Design review of a minibinder against a Moorena lectin

This site on a lectin from Moorena posed a mixed chemical problem. Its strands presented backbone groups that needed hydrogen-bond partners, alongside aromatic and aliphatic side chains and the positive charges of lysine and arginine. A binder had to cover the nonpolar surface while leaving the polar groups satisfied.

Target sequence: MLNKEKTTSNSEFSLVDEEQLFTELTSEEAAVIEGGLTLKLYSIKALNANADWGRFNRDDTYIRVNGRTVWGVHKMKTGQTRHINKFVDFNNSANIQLFDRDLGTDDFMGGFTVRKPTGRKLRGFAWGSGSTYALIYEVV

Starting binder, 67 residues: SEARLEAMERQFAEMMKRLRELGRVPENGGFPMIFDADPSDEEVDRFMERMTRRAERMIEEHKRRNQ

This is the structural model for those sequences.
Amino acid sequence: MLNKEKTTSNSEFSLVDEEQLFTELTSEEAAVIEGGLTLKLYSIKALNANADWGRFNRDDTYIRVNGRTVWGVHKMKTGQTRHINKFVDFNNSANIQLFDRDLGTDDFMGGFTVRKPTGRKLRGFAWGSGSTYALIYEVV
Amino acid sequence: SEARLEAMERQFAEMMKRLRELGRVPENGGFPMIFDADPSDEEVDRFMERMTRRAERMIEEHKRRNQ
């Protein structure tokens, strides 16, 4: 049956998770800097834009951080990069979510949460609803 | 290099599509930190080697269970 598949999903990404864990374990300063952080969203690339049914692999992509739209709707085709250049202050954590604007219900395209300074620009990935995106960001 | 990174991004997106079709990864998700925004070619190659091997194992296991 299907129960065993739920217990093994974490192992598929353990190497990536271990790298993230090592970064988290090496800095106590991240735990001290709660509140007063800034998420800097630099750019976004559609690695695969396929959330919009019946169109030429195109999404109408927007970004919310902690429930607020910080980057409005932009058409995104597979392979396309767009500059964001939005800075968002937050206290405890910044939950970054990508959406495809659609007639009716918008599609969620994944995201991630950041909690501490990154020390440099990082490349993160998000996926959902048939689409995959890369996001260049920094937390200071 | 930009060419190597672009090739990796294409391969990553295709791999995630295949894994989603098999139900082996969450339908929605993300990795907040993989590597630097401008990674070395070696970092790119190591990441893709690890991810490809893991994805191949998951695809092979799925295929054997569902023949």

All structures and binding effects described here were computed, and none was measured.

In the starting model, the binder's first helix lay across target K45, L47, R123, F125, W127 and T132. A stretch of loops and short strands, from binder P26 to A37, made backbone hydrogen bonds along the target, and a second helix followed. Each mutation was made on the best design so far and compared with it, and only improvements were carried forward.

E27D shortened an acidic loop residue of the binder that only grazed target W127, G128 and S129. Applied to the starting design, it was predicted to be neutral for binding. The aspartate stayed just as peripheral, although the pose shifted and binder M33 reached target L25. Neither acid appeared to contribute much to the interface.

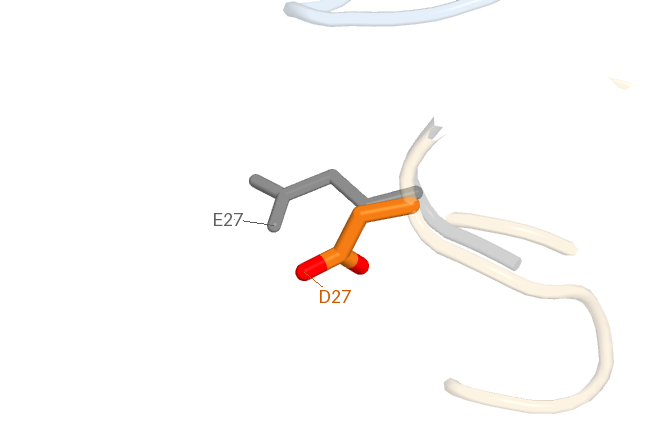
E27D, with the old binder laid onto the new pose, the old side chain gray and the new one orange; target residues, blue in close-ups, are too distant to appear here. Each close-up shows one of several predicted models, with close polar atoms joined by dashes; the text counts only contacts that most of the models share.

P26Y put a tyrosine in place of a loop proline whose backbone hydrogen-bonded to target W127. Scoring suggested unchanged binding. The tyrosine found no lasting partner and the hydrogen bond disappeared, while binder F12 gained contact with target W127. The gain may have offset the loss, and proline was retained.

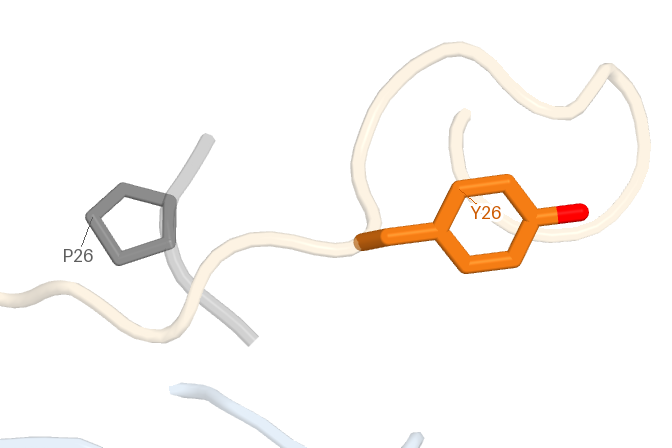
P26Y, with the old binder laid onto the new pose and no target residue near enough to draw.

M33L exchanged a loop methionine resting against target L122 for a branched residue of similar size. Predicted binding moved in neither direction. Leucine held the same contact, and binder N28 gained a hydrogen bond to the backbone of target S129. Either nonpolar side chain seemed adequate, and methionine stayed.

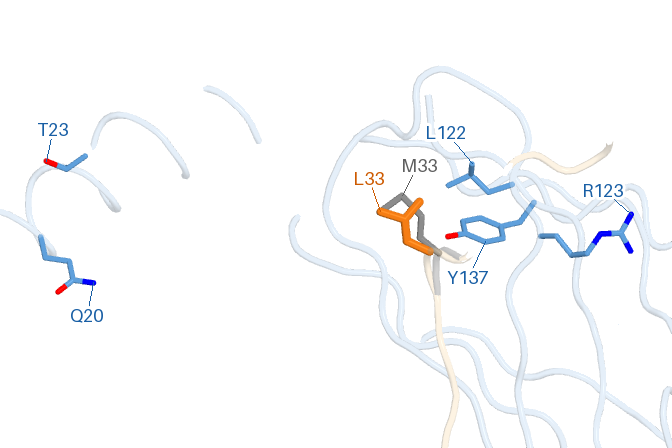
M33L with target Q20, T23, L122, R123 and Y137.

F31I removed an aromatic ring from the binder's first strand, where phenylalanine touched target F13 and W127 and paired with the backbone of F125. The variant was expected to bind more strongly than the starting design and became the best design so far. Isoleucine gave up target F13 but kept the other interactions. The pose shifted, bringing binder M8 against target F125 and binder I34 against target R123, while binder N28 hydrogen-bonded to the target S129 backbone. A smaller, beta-branched residue suits a strand and may have let its neighbours settle closer.

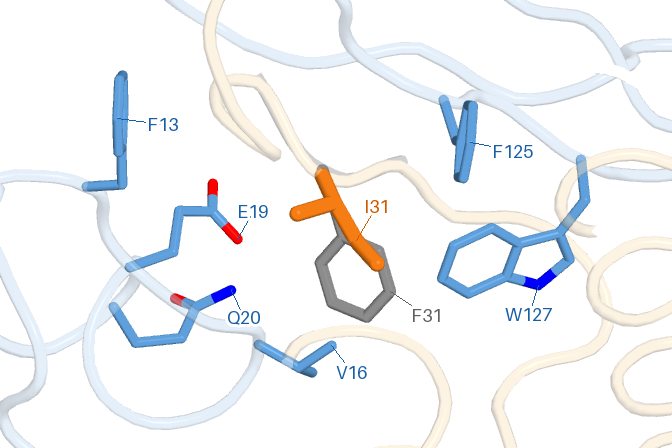
F31I with target F13, V16, E19, Q20, F125 and W127.

M16S placed a small polar residue in the first helix, where methionine lay against target W127. On the binder now carrying F31I, it was predicted to have no clear effect and was set aside. Serine scarcely reached the tryptophan, but binder V25 came into contact with it, possibly making up for the missing methionine.

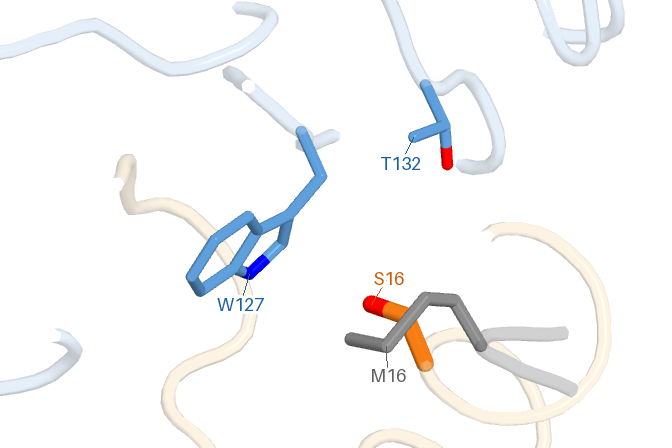
M16S with target W127 and T132.

A13V enlarged a first-helix alanine that faced target L47 and T132. Scoring suggested better binding, and the mutation joined F31I in the best design so far. Valine kept both contacts and also reached target N48. Its extra methyl groups probably filled spare room, outweighing valine's weaker preference for helices.

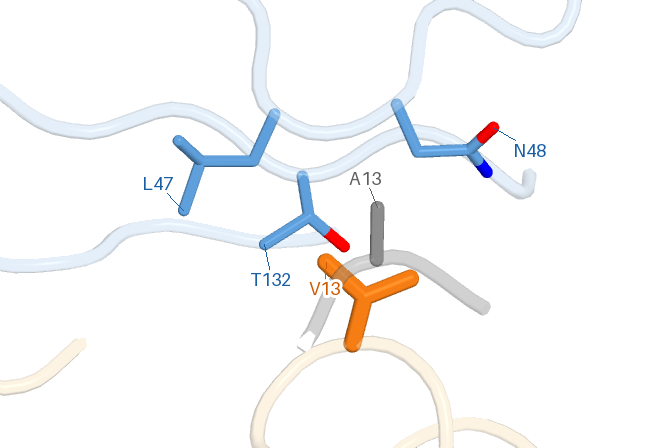
A13V with target L47, N48 and T132.

V25E introduced a charge at a loop valine that had no consistent contact with the target. The predicted direction for binding was downward. Glutamate only brushed target G130, and the backbone hydrogen bond to target W127 passed from binder P26 to E27. The acid may have rearranged the loop without finding a partner for its charge.

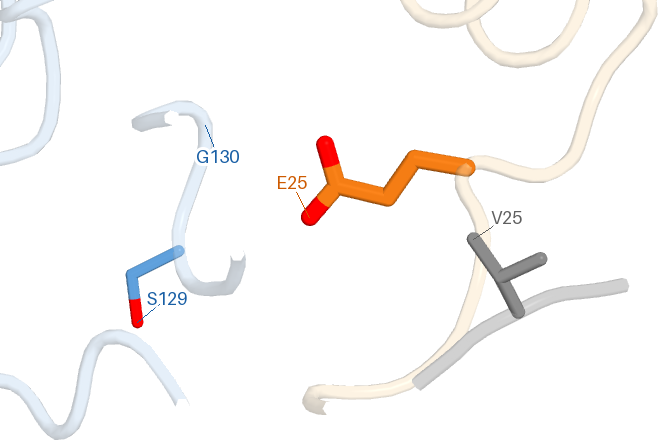
V25E with target S129 and G130, the old binder laid onto the new pose.

G30M added a long side chain to a first-strand glycine that paired with the backbone of target G111. This variant was expected to bind more weakly than the best design so far. Methionine touched target G111, F112 and A126, but binder positions 29 and 30 both lost their hydrogen bonds to G111. Binder I34 also lost its pairing and packing with target R123. Making room for the side chain probably pushed the backbones apart.

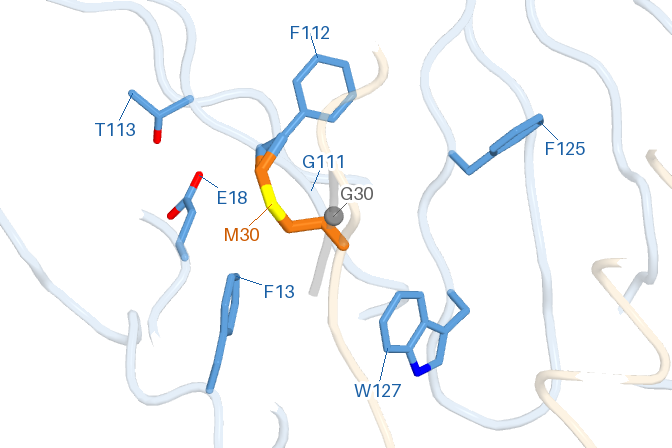
G30M with nearby target residues, including G111, F112, F125 and W127.

D36Q removed the charge from a second-strand aspartate that lay against target R120 in a salt bridge. In this binder the mutation was predicted to be neutral. Glutamine made only glancing contact with target R120 through R123. The salt bridge was perhaps worth little, as is common where water competes for both charges.

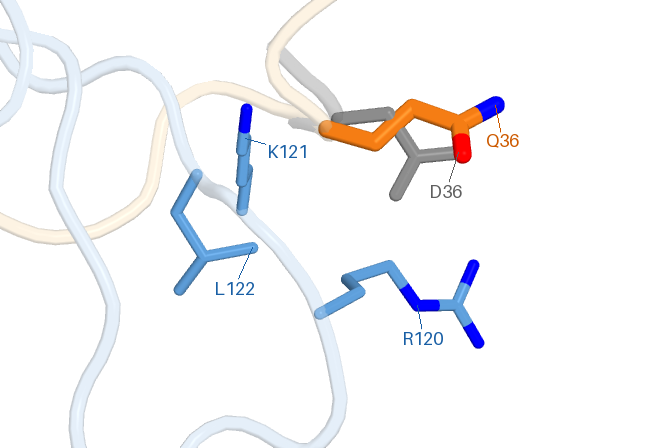
D36Q with target R120, K121 and L122.

F35E put an acid in place of a second-strand phenylalanine that both packed against target R123 and paired with its backbone. The calculation suggested poorer binding. Glutamate kept the backbone bond but lost the packing and formed no salt bridge. The pose shifted, and binder I34 lost its packing against target R123 and G124. From this position, the arginine seemed better served by a broad nonpolar face than by an opposite charge.

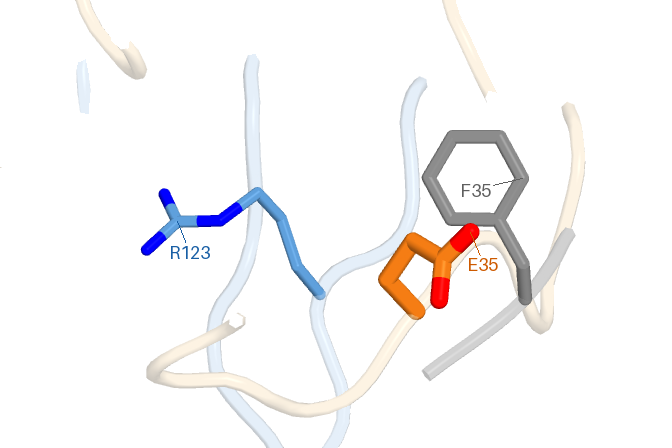
F35E with target R123.

F47L trimmed a second-helix phenylalanine that touched target F125 in the best design so far. Predicted binding stayed level. Leucine left F125 and only skimmed target L21, and binder I34 again lost its packing against target R123 and G124. That loss was tolerated here, which suggested that the ring at position 35 had itself mattered in the previous design.

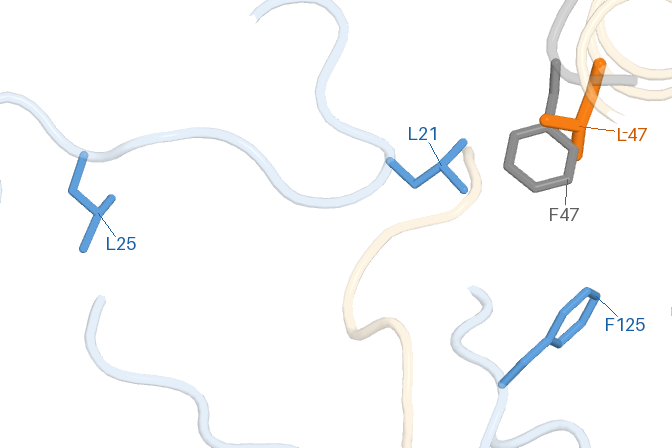
F47L with target L21, L25 and F125.

A37L enlarged a loop alanine that sat against target K121 and I136, with its backbone hydrogen-bonded to K121 and R123. The variant was expected to show weaker binding. Leucine retained the packing and the bond to R123, but the pose moved and the backbone pairing with K121 was lost. The extra bulk probably held this end of the segment too far from the target strand.

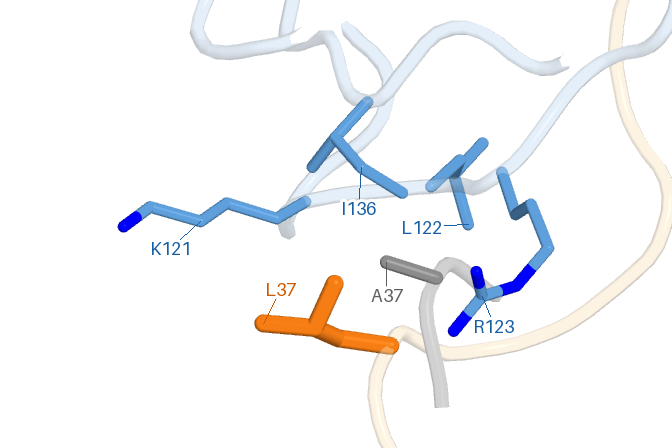
A37L with target K121, L122, R123 and I136.

M8I introduced a beta-branched residue into the first helix, where methionine reached target F125. Applied here, it was predicted to be detrimental to binding. Isoleucine made no persistent contact with the target. Although similarly hydrophobic, it likely lacked the length and flexibility to span the gap to the ring.

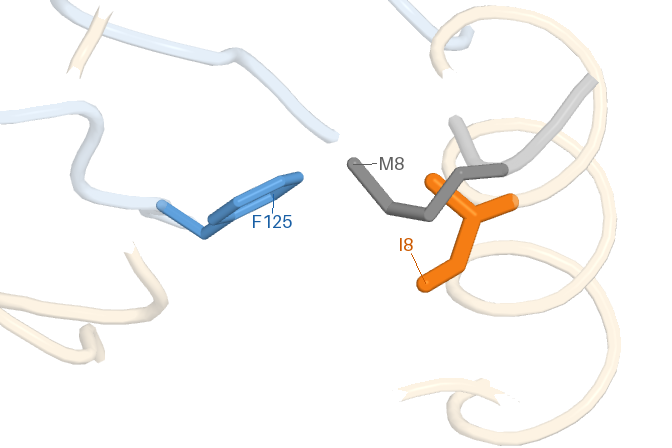
M8I with target F125.

N28V replaced a loop asparagine that touched target F108 and G128 and hydrogen-bonded to the backbone of S129. Scoring pointed to unchanged binding. Valine preserved the packing without the hydrogen bond, and in a shifted pose binder V25 met target W127. The polar interaction was apparently either dispensable or balanced by the new contact.

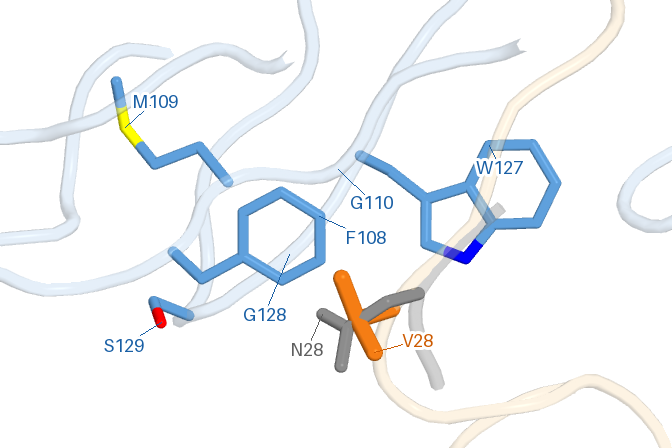
N28V with nearby target residues, including F108, W127, G128 and S129.

F12V shrank a first-helix phenylalanine that spanned target F125 and T132. Modelled binding went down. Valine still touched F125 but no longer reached T132, and the pose shifted. The large ring had probably steadied the helix by bridging these target residues.

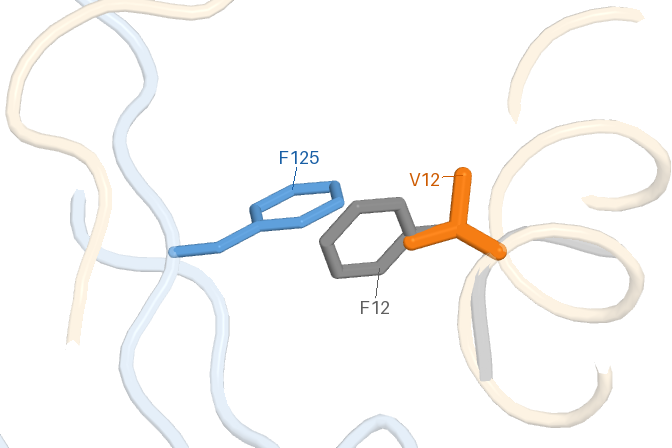
F12V with target F125, the old binder laid onto the new pose.

R24L substituted leucine for a loop arginine with no regular partner on the target. The variant was expected to bind more strongly than the best design so far, and R24L was carried forward with F31I and A13V. Leucine had no regular partner either, so direct contacts did not explain the result. Elsewhere, binder E6 gained a salt bridge with target K45 and binder I31 reached target L21, consistent with an indirect effect on how the binder sat.

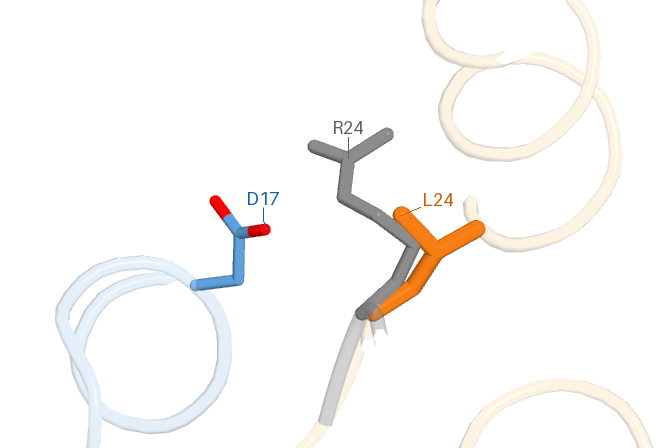
R24L with target D17.

G29L gave a side chain to a first-strand glycine that paired with the backbones of target G111 and W127. On the updated binder, it was predicted to harm binding. Leucine kept the bond to W127 and rested against that residue, but lost the bond to G111. Glycine's small size and conformational freedom probably allowed the backbone to meet both partners.

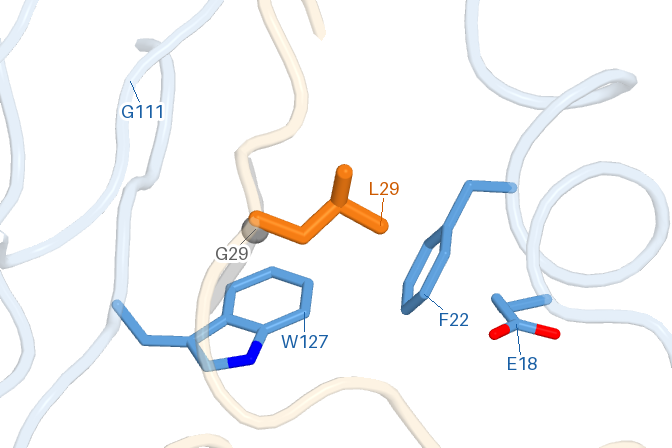
G29L with target E18, F22, G111 and W127.

E6T replaced the first-helix glutamate that had formed a salt bridge with target K45. Scoring suggested about the same binding, so glutamate remained. Threonine hydrogen-bonded to the same lysine, implying that a neutral polar partner could serve about as well as a charged one.

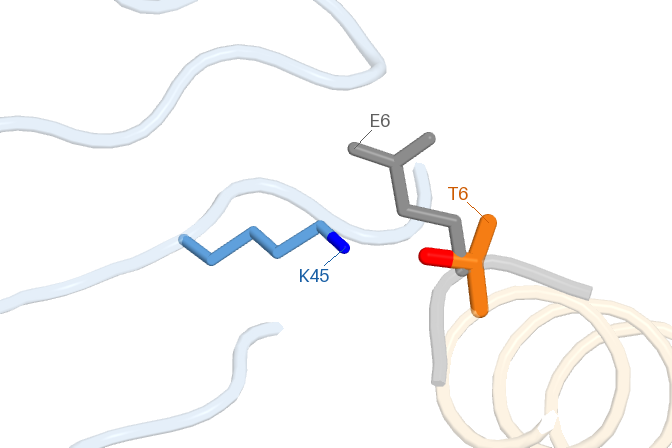
E6T with target K45.

G29I placed a beta-branched residue at the binder glycine that linked the backbones of target G111 and W127. The variant was expected to bind far more weakly than the best design so far. Like leucine, isoleucine kept the W127 bond and packed there while losing G111. The pose also shifted, separating binder E6, I31 and M33 from target K45, L21 and L122, respectively. Branching next to the backbone was probably harder to accommodate, spreading the disturbance across the interface.

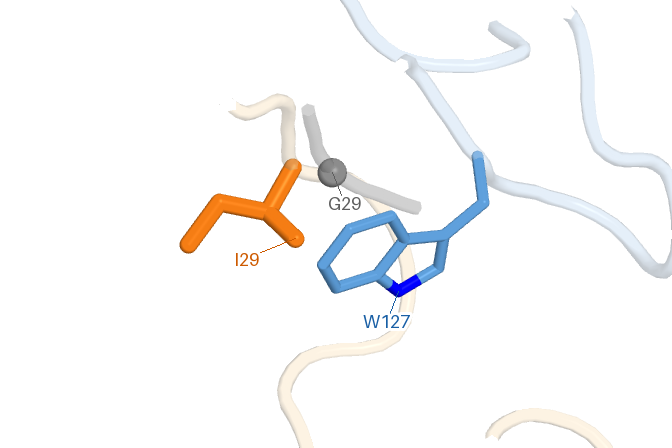
G29I with target W127, the old binder laid onto the new pose.

The highest-ranked design combined A13V, R24L and F31I. Its predicted binding was far better than that of the starting design, and its interface was modelled with confidence.

Final binder sequence: SEARLEAMERQFVEMMKRLRELGLVPENGGIPMIFDADPSDEEVDRFMERMTRRAERMIEEHKRRNQ

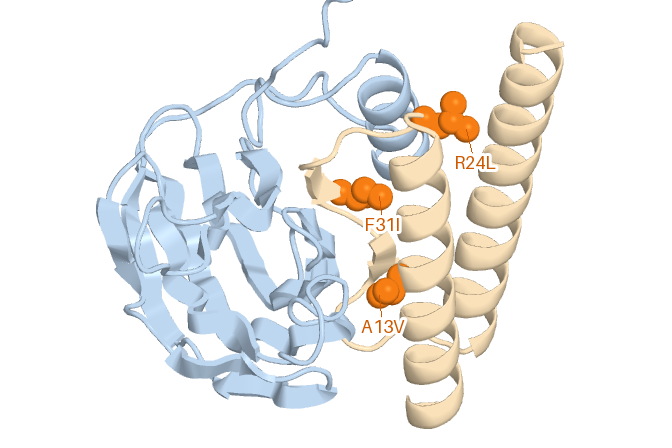
The final complex, with the target pale blue, the binder pale orange and the side chains changed by A13V, R24L and F31I as orange spheres.

Overall, the predictions favored a binder whose backbone ran close along the target, with positions 29 to 31 pairing with target G111, W127 and F125, and positions 34, 35 and 37 with target R123 and K121. They preferred glycine at binder positions 29 and 30 and alanine at 37. Around this backbone they favored nonpolar side chains of the right shape: isoleucine at 31 against target L21 and W127, phenylalanine at 35 against target R123, and methionine at 8, phenylalanine at 12 and valine at 13 across target F125, T132, L47 and N48. Leucine was preferred to arginine at binder position 24, apparently indirectly.

Binder positions 6, 16, 26, 27, 28, 33, 36 and 47 each tolerated the one substitution tried. The changes to avoid, according to the predictions, were glutamate at 25 or 35, shorter beta-branched side chains at 8 or 12, and above all added bulk at 29, 30 or 37, where every larger residue tried cost backbone hydrogen bonding to the target.